# Side-chain swaps in a minibinder against PqqD

The surface covered by this binder lay mostly on the β-strands of its target, coenzyme PQQ synthesis protein D (PqqD) from Thermoactinomycetaceae. It mixed aliphatic, aromatic and polar side chains, and it extended into neighbouring loops and helices.

Target sequence: MKLALPDHVQISEVDGKYVLLDCRGNFFYTVSQSGAEFIEQVRQHGDMRRAIEKISMDHLVLFERVQDEMTSFADHLIQKGLLIKT

Starting minibinder, 84 residues: SVIIEKSFLALLKSKRMFKKLLEIIYNASEILMKKGEDKEEVERRANEIADKLLKEYREKYGDDEEVEEAVRRFKERFKELAEQ

The two are predicted to dock like this:
Amino acid sequence: MKLALPDHVQISEVDGKYVLLDCRGNFFYTVSQSGAEFIEQVRQHGDMRRAIEKISMDHLVLFERVQDEMTSFADHLIQKGLLIKT
Amino acid sequence: SVIIEKSFLALLKSKRMFKKLLEIIYNASEILMKKGEDKEEVERRANEIADKLLKEYREKYGDDEEVEEAVRRFKERFKELAEQ
Repeated sequence: MKLALPDHVQISEVDGKYVLLDCRGNFFYTVSQSGAEFIEQVRQHGDMRRAIEKISMDHLVLFERVQDEMTSFADHLIQKGLLIKT
Repeated sequence: SVIIEKSFLALLKSKRMFKKLLEIIYNASEILMKKGEDKEEVERRANEIADKLLKEYREKYGDDEEVEEAVRRFKERFKELAEQ
């Protein structure tokens, strides 16, 4: 699955916290560290499987466990307009 | 890792956090302008977000001159950025 982060959505780190800003919806969202890592991978290459593989390797967590969590996370972001299927 | 949706109220815990949120808005808007978005429209939206934050701060903590000045400086710097 290919994903993209809309241009009006930016991620920033503030005081060790990760914050998504929706510049058109005027909302801030907090994001976990692993969520931020997933978003950064999607921003770089858009490949959901590659993002899951990297997170699985970096944290020594089974691919299927990471896949379940990140699929749910991506679905939430798509529902909010913060992520796009391409 | 579940995204936790927060309103402005949940993030506005102090003057320091208010100023940091303004910095995030500025940096995000600068990126949009560099990517070719209409500078006047980006400025308008950024000012709307800043005004929203200020309104929520006032409702929660009352008037504060330091926060008001931070918004005035934000708008001044943004005008400069939009002019290039």

All structures and binding outcomes here were computed, and none was checked by experiment. A script chose the swaps, and each mutant was built on the running best and compared with it.

## 1. F8I

The first swap put isoleucine in place of F8, in a binder loop. The starting design had no reliable placement on the target, so the partners of F8 were unknown. Our model estimated that F8I boosted binding. The binder now settled into a defined position, with I8 against target F27 and F28. The smaller, branched side chain may have fitted beside these rings more easily than another ring did. F8I was carried forward.

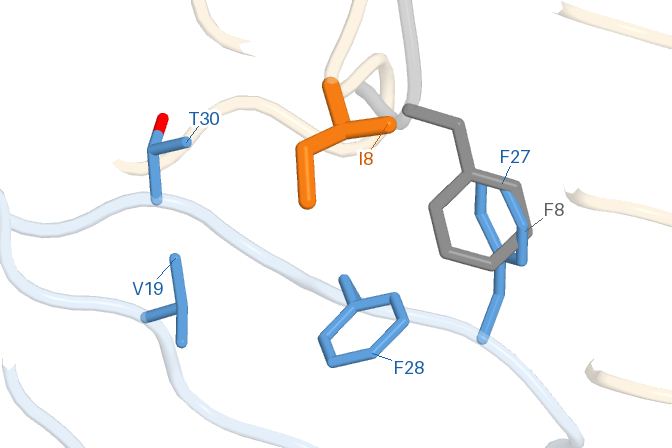
F8I near target V19, F27, F28 and T30, with the old binder overlaid on the new pose, the old side chain in gray, the new one in orange and target residues in blue. The close-ups each come from a single predicted structure, whose polar contacts are dashed; the discussion ignores those that don't recur across predictions.

## 2. L21I

Binder L21, in helix 1, rested against target F28. In simulations of the complex, the L21I mutant was predicted to bind less favorably than the running best. It could not be placed on the target with confidence. Isoleucine branches closer to the backbone than leucine, which may have spoiled the fit against the ring despite their equal size. Leucine stayed.

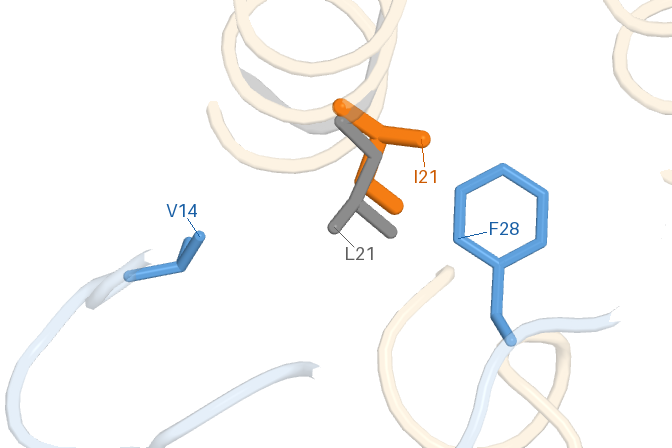
L21I in the binder, beside target V14 and F28.

## 3. V2I

V2, in the binder's N-terminal loop, touched target G35, M70 and F73. V2I was expected to leave affinity essentially intact. The longer side chain lay against target E69 instead, and elsewhere binder R45 came near the similarly charged target R24. The extra carbon apparently moved the contact without improving it, and the swap was not kept.

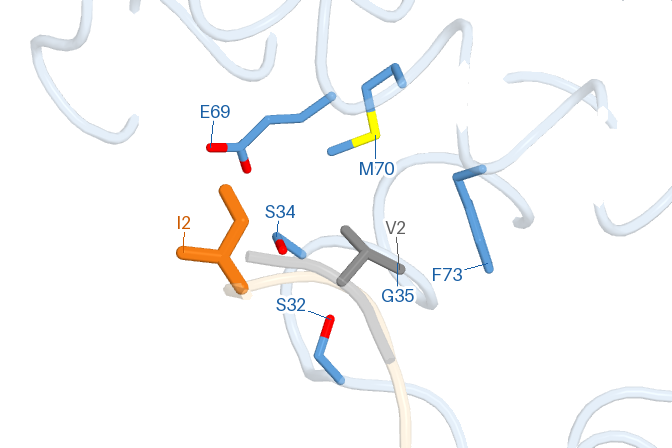
V2I with target S32, S34, G35, E69, M70 and F73.

## 4. L11F

Binder loop residue L11 sat against target K17 and T30. With L11F, predicted affinity stayed about where it was. Phenylalanine met the same residues, suggesting that the site had room for a ring but offered it nothing extra. L11 was retained.

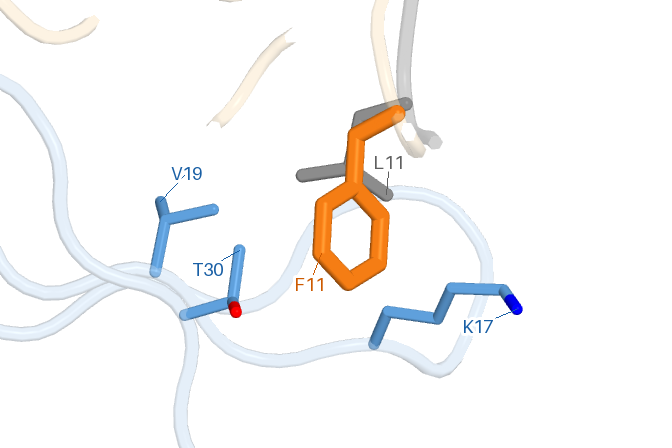
L11F next to target K17, V19 and T30.

## 5. I24F

I24, in binder helix 1, contacted S12, V14, L21 and F28 on the target's strands. Modelled binding strength for the I24F mutant seemed higher than for the running best. The ring kept target S12, L21 and F28, left V14, and reached Q10, I11 and V19. Binder I49 also gained contact with target F28, while binder R45 approached the positive target R24. A broad, flat side chain probably covered this part of the sheet more completely. I24F joined F8I in the running best.

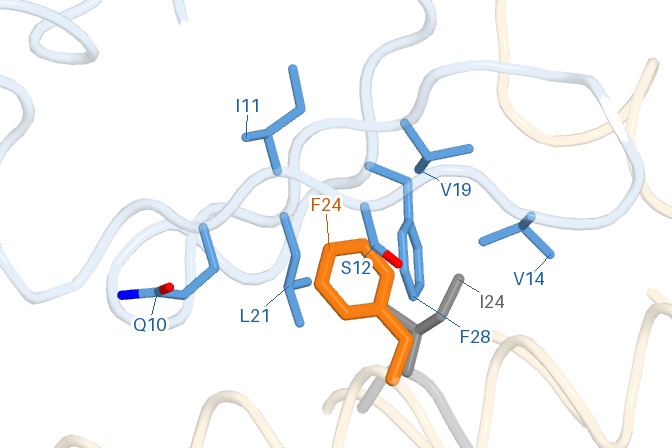
I24F among target Q10, I11, S12, V14, V19, L21 and F28.

## 6. E5R+K35A

E5, in the binder's strand, only grazed target Y29 and T30, while K35 in helix 1 formed a salt bridge with target D7. Our model estimated that E5R+K35A diminished binding. R5 made a backbone-to-backbone hydrogen bond with target T30, but A35 had no lasting partner. Binder I49 lost target N26 and F28, and binder E56 gained target F27. Losing the salt bridge was a plausible cost, although neither swap was tested alone. Both were dropped.

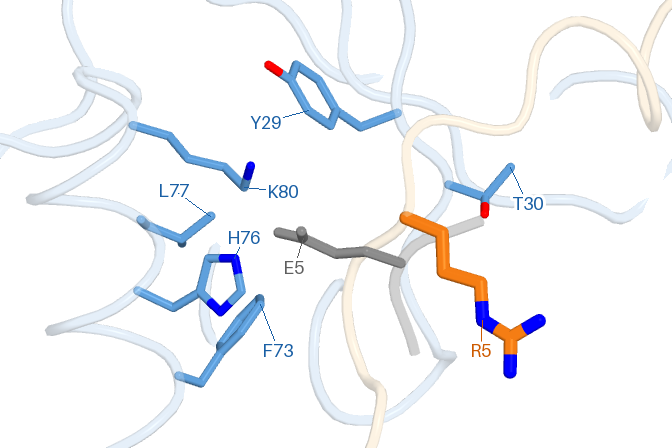
E5R with target Y29, T30, F73, H76, L77 and K80.

## 7. A28I

A28, in binder helix 1, lay against target Q10. In simulations, the A28I mutant was predicted to bind far less favorably than the running best. No dependable arrangement of the complex emerged. The helix probably ran so close to the target here that a bulky, branched side chain could not fit where a methyl group had. Alanine was kept.

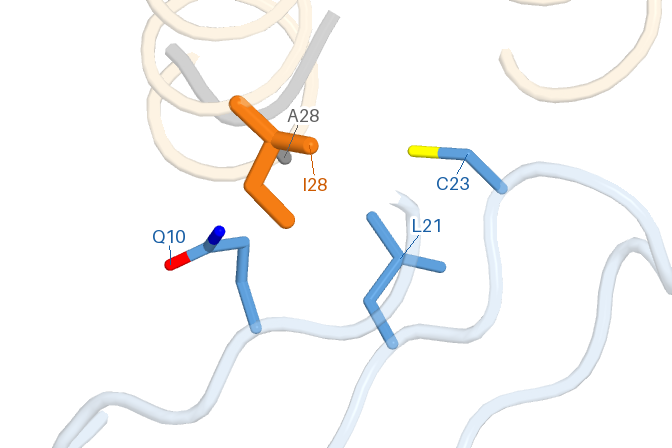
A28I facing target Q10, L21 and C23.

## 8. A28V+S29E

This mutant changed binder A28, which touched target Q10, together with its neighbour S29, which had no persistent target contact. A28V+S29E was expected to lower affinity. V28 reached target Q10, L21 and C23, and both E29 and binder R45 met target C23, but binder I49 lost target F28. Added bulk may have shifted the helices off their preferred seat. That reading agreed with A28I, though S29E could also have contributed. The pair was discarded.

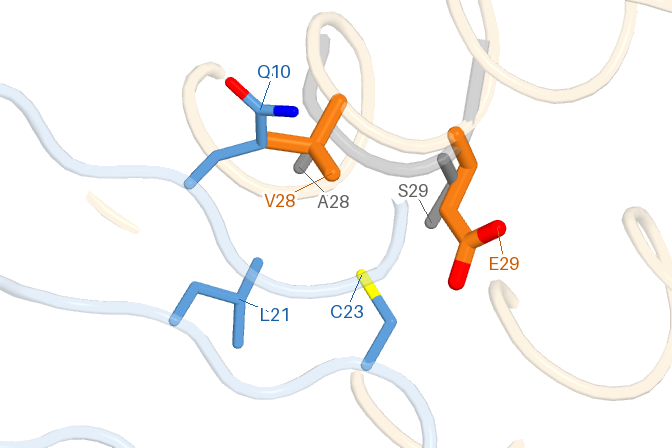
A28V+S29E beside target Q10, L21 and C23.

## 9. A10L

A10 occupied a binder loop and made no regular contact with the target. With A10L, computed affinity hardly moved. Leucine merely brushed target K17, so it probably buried too little surface to matter. The running best was unchanged.

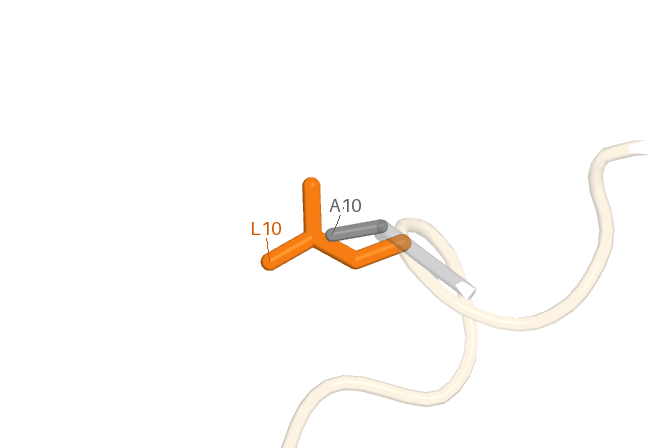
A10L, with no target residue near enough to be drawn.

## 10. I4F

I4, in the binder's strand, lightly touched target T30 and V31. Predicted binding strength for the I4F mutant seemed level with the running best. The ring made only glancing contact with target T30 and F73, and apparently found no snug site despite this aromatic neighbour. I4 remained.

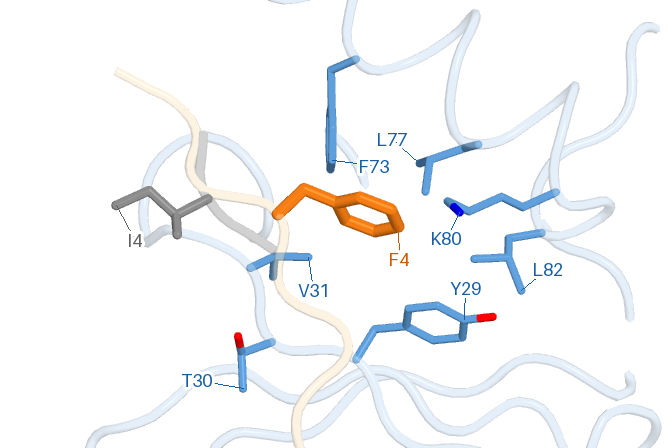
I4F near target Y29, T30, V31, F73, L77, K80 and L82.

## 11. I8L+K35M

Binder I8 leaned on target F28, and binder K35 paired with target D7. Our model estimated that I8L+K35M sharply diminished binding. The binder no longer had a trustworthy position from which to read contacts. Methionine could not supply lysine's charge, and leucine changed the shape of a position already shown to be sensitive. Either or both could have been responsible, and neither was kept.

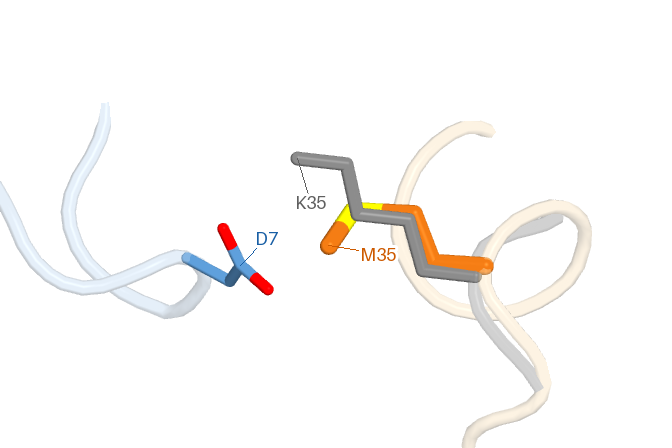
K35M beside target D7, with the mutant overlaid on the earlier design's pose.

## 12. F24Y

Binder F24 covered target Q10, I11, S12, V19, L21 and F28. In simulations of the complex, the F24Y mutant was predicted to bind much less favorably than the running best. Tyrosine kept those neighbours, added target V14, and showed hydrogen bonds to the backbone of target Q10, S12, V19 and L21. These contacts did not explain the loss. One possibility was that burying a hydroxyl against backbone groups already paired within a sheet cost more than the new bonds returned. F24 stayed.

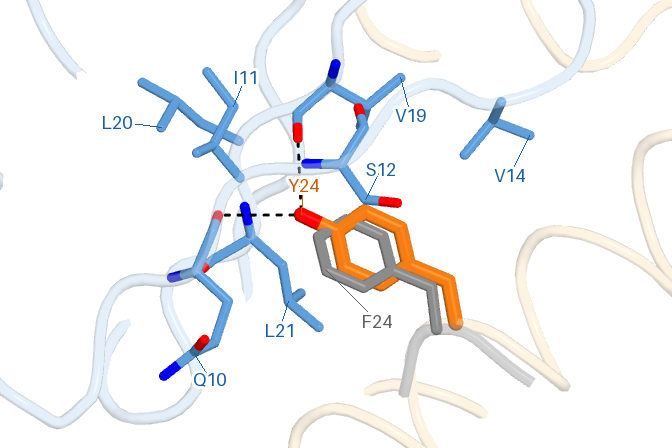
F24Y among target Q10, I11, S12, V14, V19, L20 and L21.

## 13. I31L

I31, in binder helix 1, just reached target Q10. I31L was expected to leave affinity about the same. Leucine touched that residue equally lightly, so branching probably mattered little at this marginal position. The swap was not adopted.

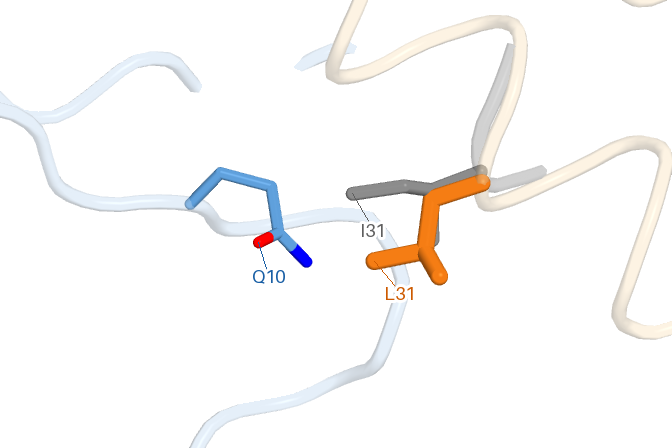
I31L near target Q10.

## 14. I25R+I49M

I25 in binder helix 1 contacted target L21 and F28, while I49 in helix 2 contacted target L21, C23, N26 and F28. With I25R+I49M, predicted affinity increased greatly.

R25 lay along target L21 and C23 and hydrogen-bonded to target N26 and the backbone of C23. M49 nestled against target L21, N26, F27 and F28. Binder R45 gained a backbone hydrogen bond to target N26, and binder L53 reached target F28. Arginine plausibly combined a nonpolar stem with a tip suited to the polar rim, while flexible methionine adapted to the aromatic surface. The gain could not be divided between the swaps, and both were carried forward.

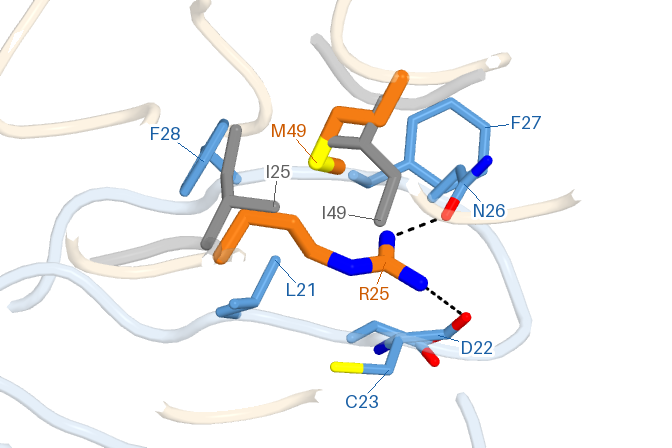
I25R+I49M with target L21, D22, C23, N26, F27 and F28.

## 15. I3L+K6E

Binder loop residue I3 skimmed target T30, V31 and S32, and K6 in the binder's strand lay on target F27 and Y29. Modelled binding strength for I3L+K6E seemed comparable to that of the running best. L3 touched target F73 and formed a backbone-to-backbone hydrogen bond with target S32, while E6 kept lysine's partners despite the reversed charge. Binder V2 lost target M70 and F73, so gains and losses may have cancelled. The pair was set aside.

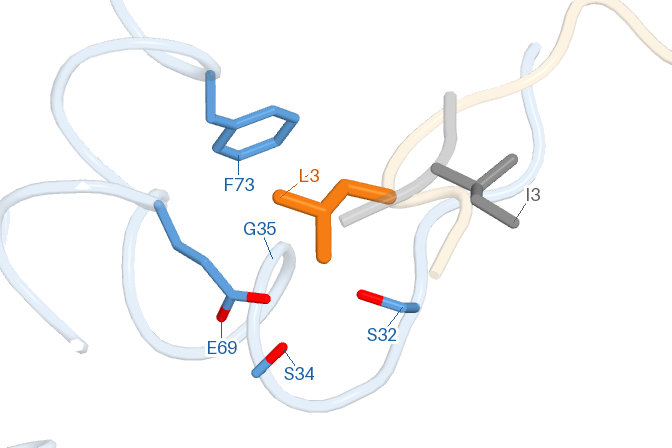
I3L near target S32, S34, G35, E69 and F73.

## 16. E37Y

E37, in the loop after binder helix 1, made faint contact with target R24. Our model estimated that E37Y did not appreciably change binding. Tyrosine rested against target D7 and hydrogen-bonded to it. At the edge of the interface, competition from water may have left that bond worth little. E37 was retained.

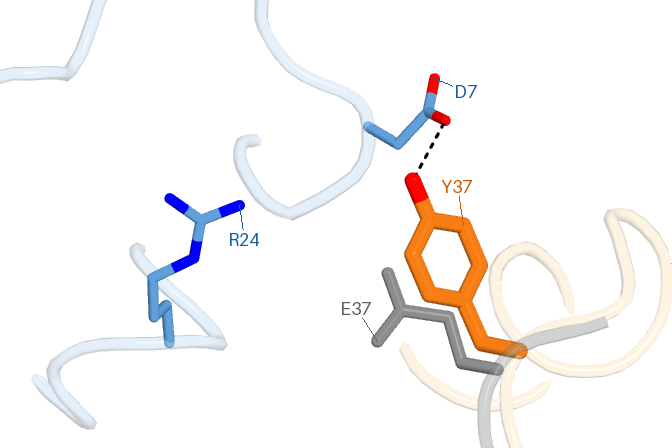
E37Y with target D7 and R24.

## 17. R25G

Binder R25 touched target L21 and held target C23 and N26 through hydrogen bonds. In simulations, the R25G mutant was predicted to bind far less favorably than the running best. Glycine kept only a slight contact with target L21, and binder M49 lost target F27. The missing packing and hydrogen bonds probably both mattered, and glycine may also have weakened the helix. This supported keeping R25, but did not show how much arginine had added over isoleucine.

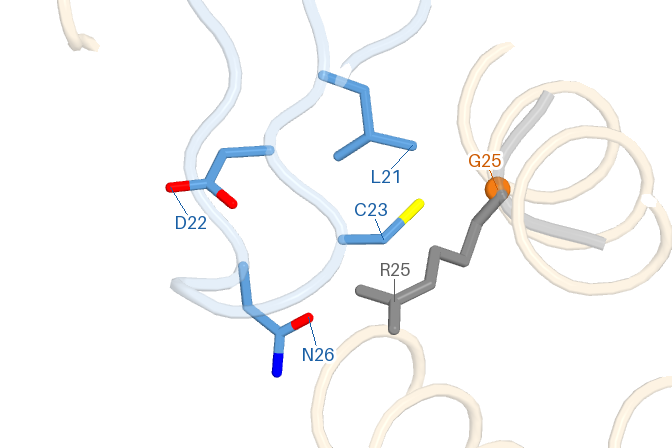
R25G beside target L21, D22, C23 and N26.

## The final design and what the target wanted

The overall best was mutant 14, which carried F8I+I24F+I25R+I49M. It was predicted to bind far better than the start, and its interface was modelled with confidence.

Final sequence: SVIIEKSILALLKSKRMFKKLLEFRYNASEILMKKGEDKEEVERRANEMADKLLKEYREKYGDDEEVEEAVRRFKERFKELAEQ

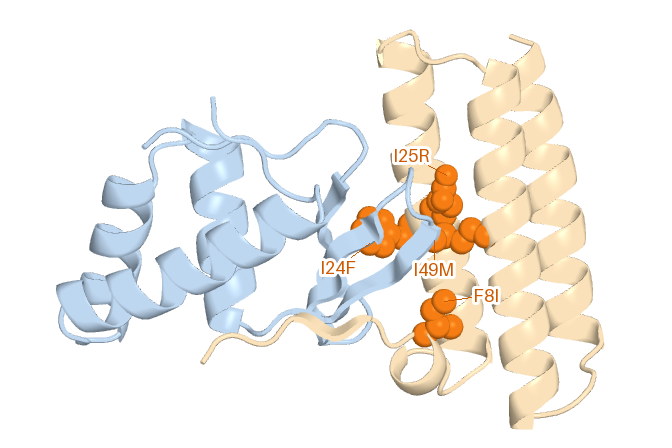
The whole final complex, with the target in pale blue, the binder in pale orange and side chains that differ from the start as orange spheres.

The predictions favored a closely fitted nonpolar centre over target V19, L21 and F28. On the binder, this meant isoleucine at position 8, leucine at 21 and phenylalanine at 24. Beside that centre, they favored arginine at 25 together with methionine at 49, combining hydrogen bonds to target C23 and N26 with cover for target F27 and F28. At binder position 28, they preferred a small alanine. Lysine at 35, paired with target D7, appeared worth keeping, although it was only ever replaced alongside another swap. Binder R16 and K20 formed salt bridges with target D15 but were not tested.

The predictions disfavored a hydroxyl on the ring at binder position 24, bulk at 28, glycine at 25, isoleucine at 21 and phenylalanine at 8. The swaps tried at positions 2, 3, 4, 6, 10, 11, 31 and 37 made little computed difference. Overall, the models favored side chains of suitable shape and polarity over the target's strands, and gave little reward for extra contacts around the edge.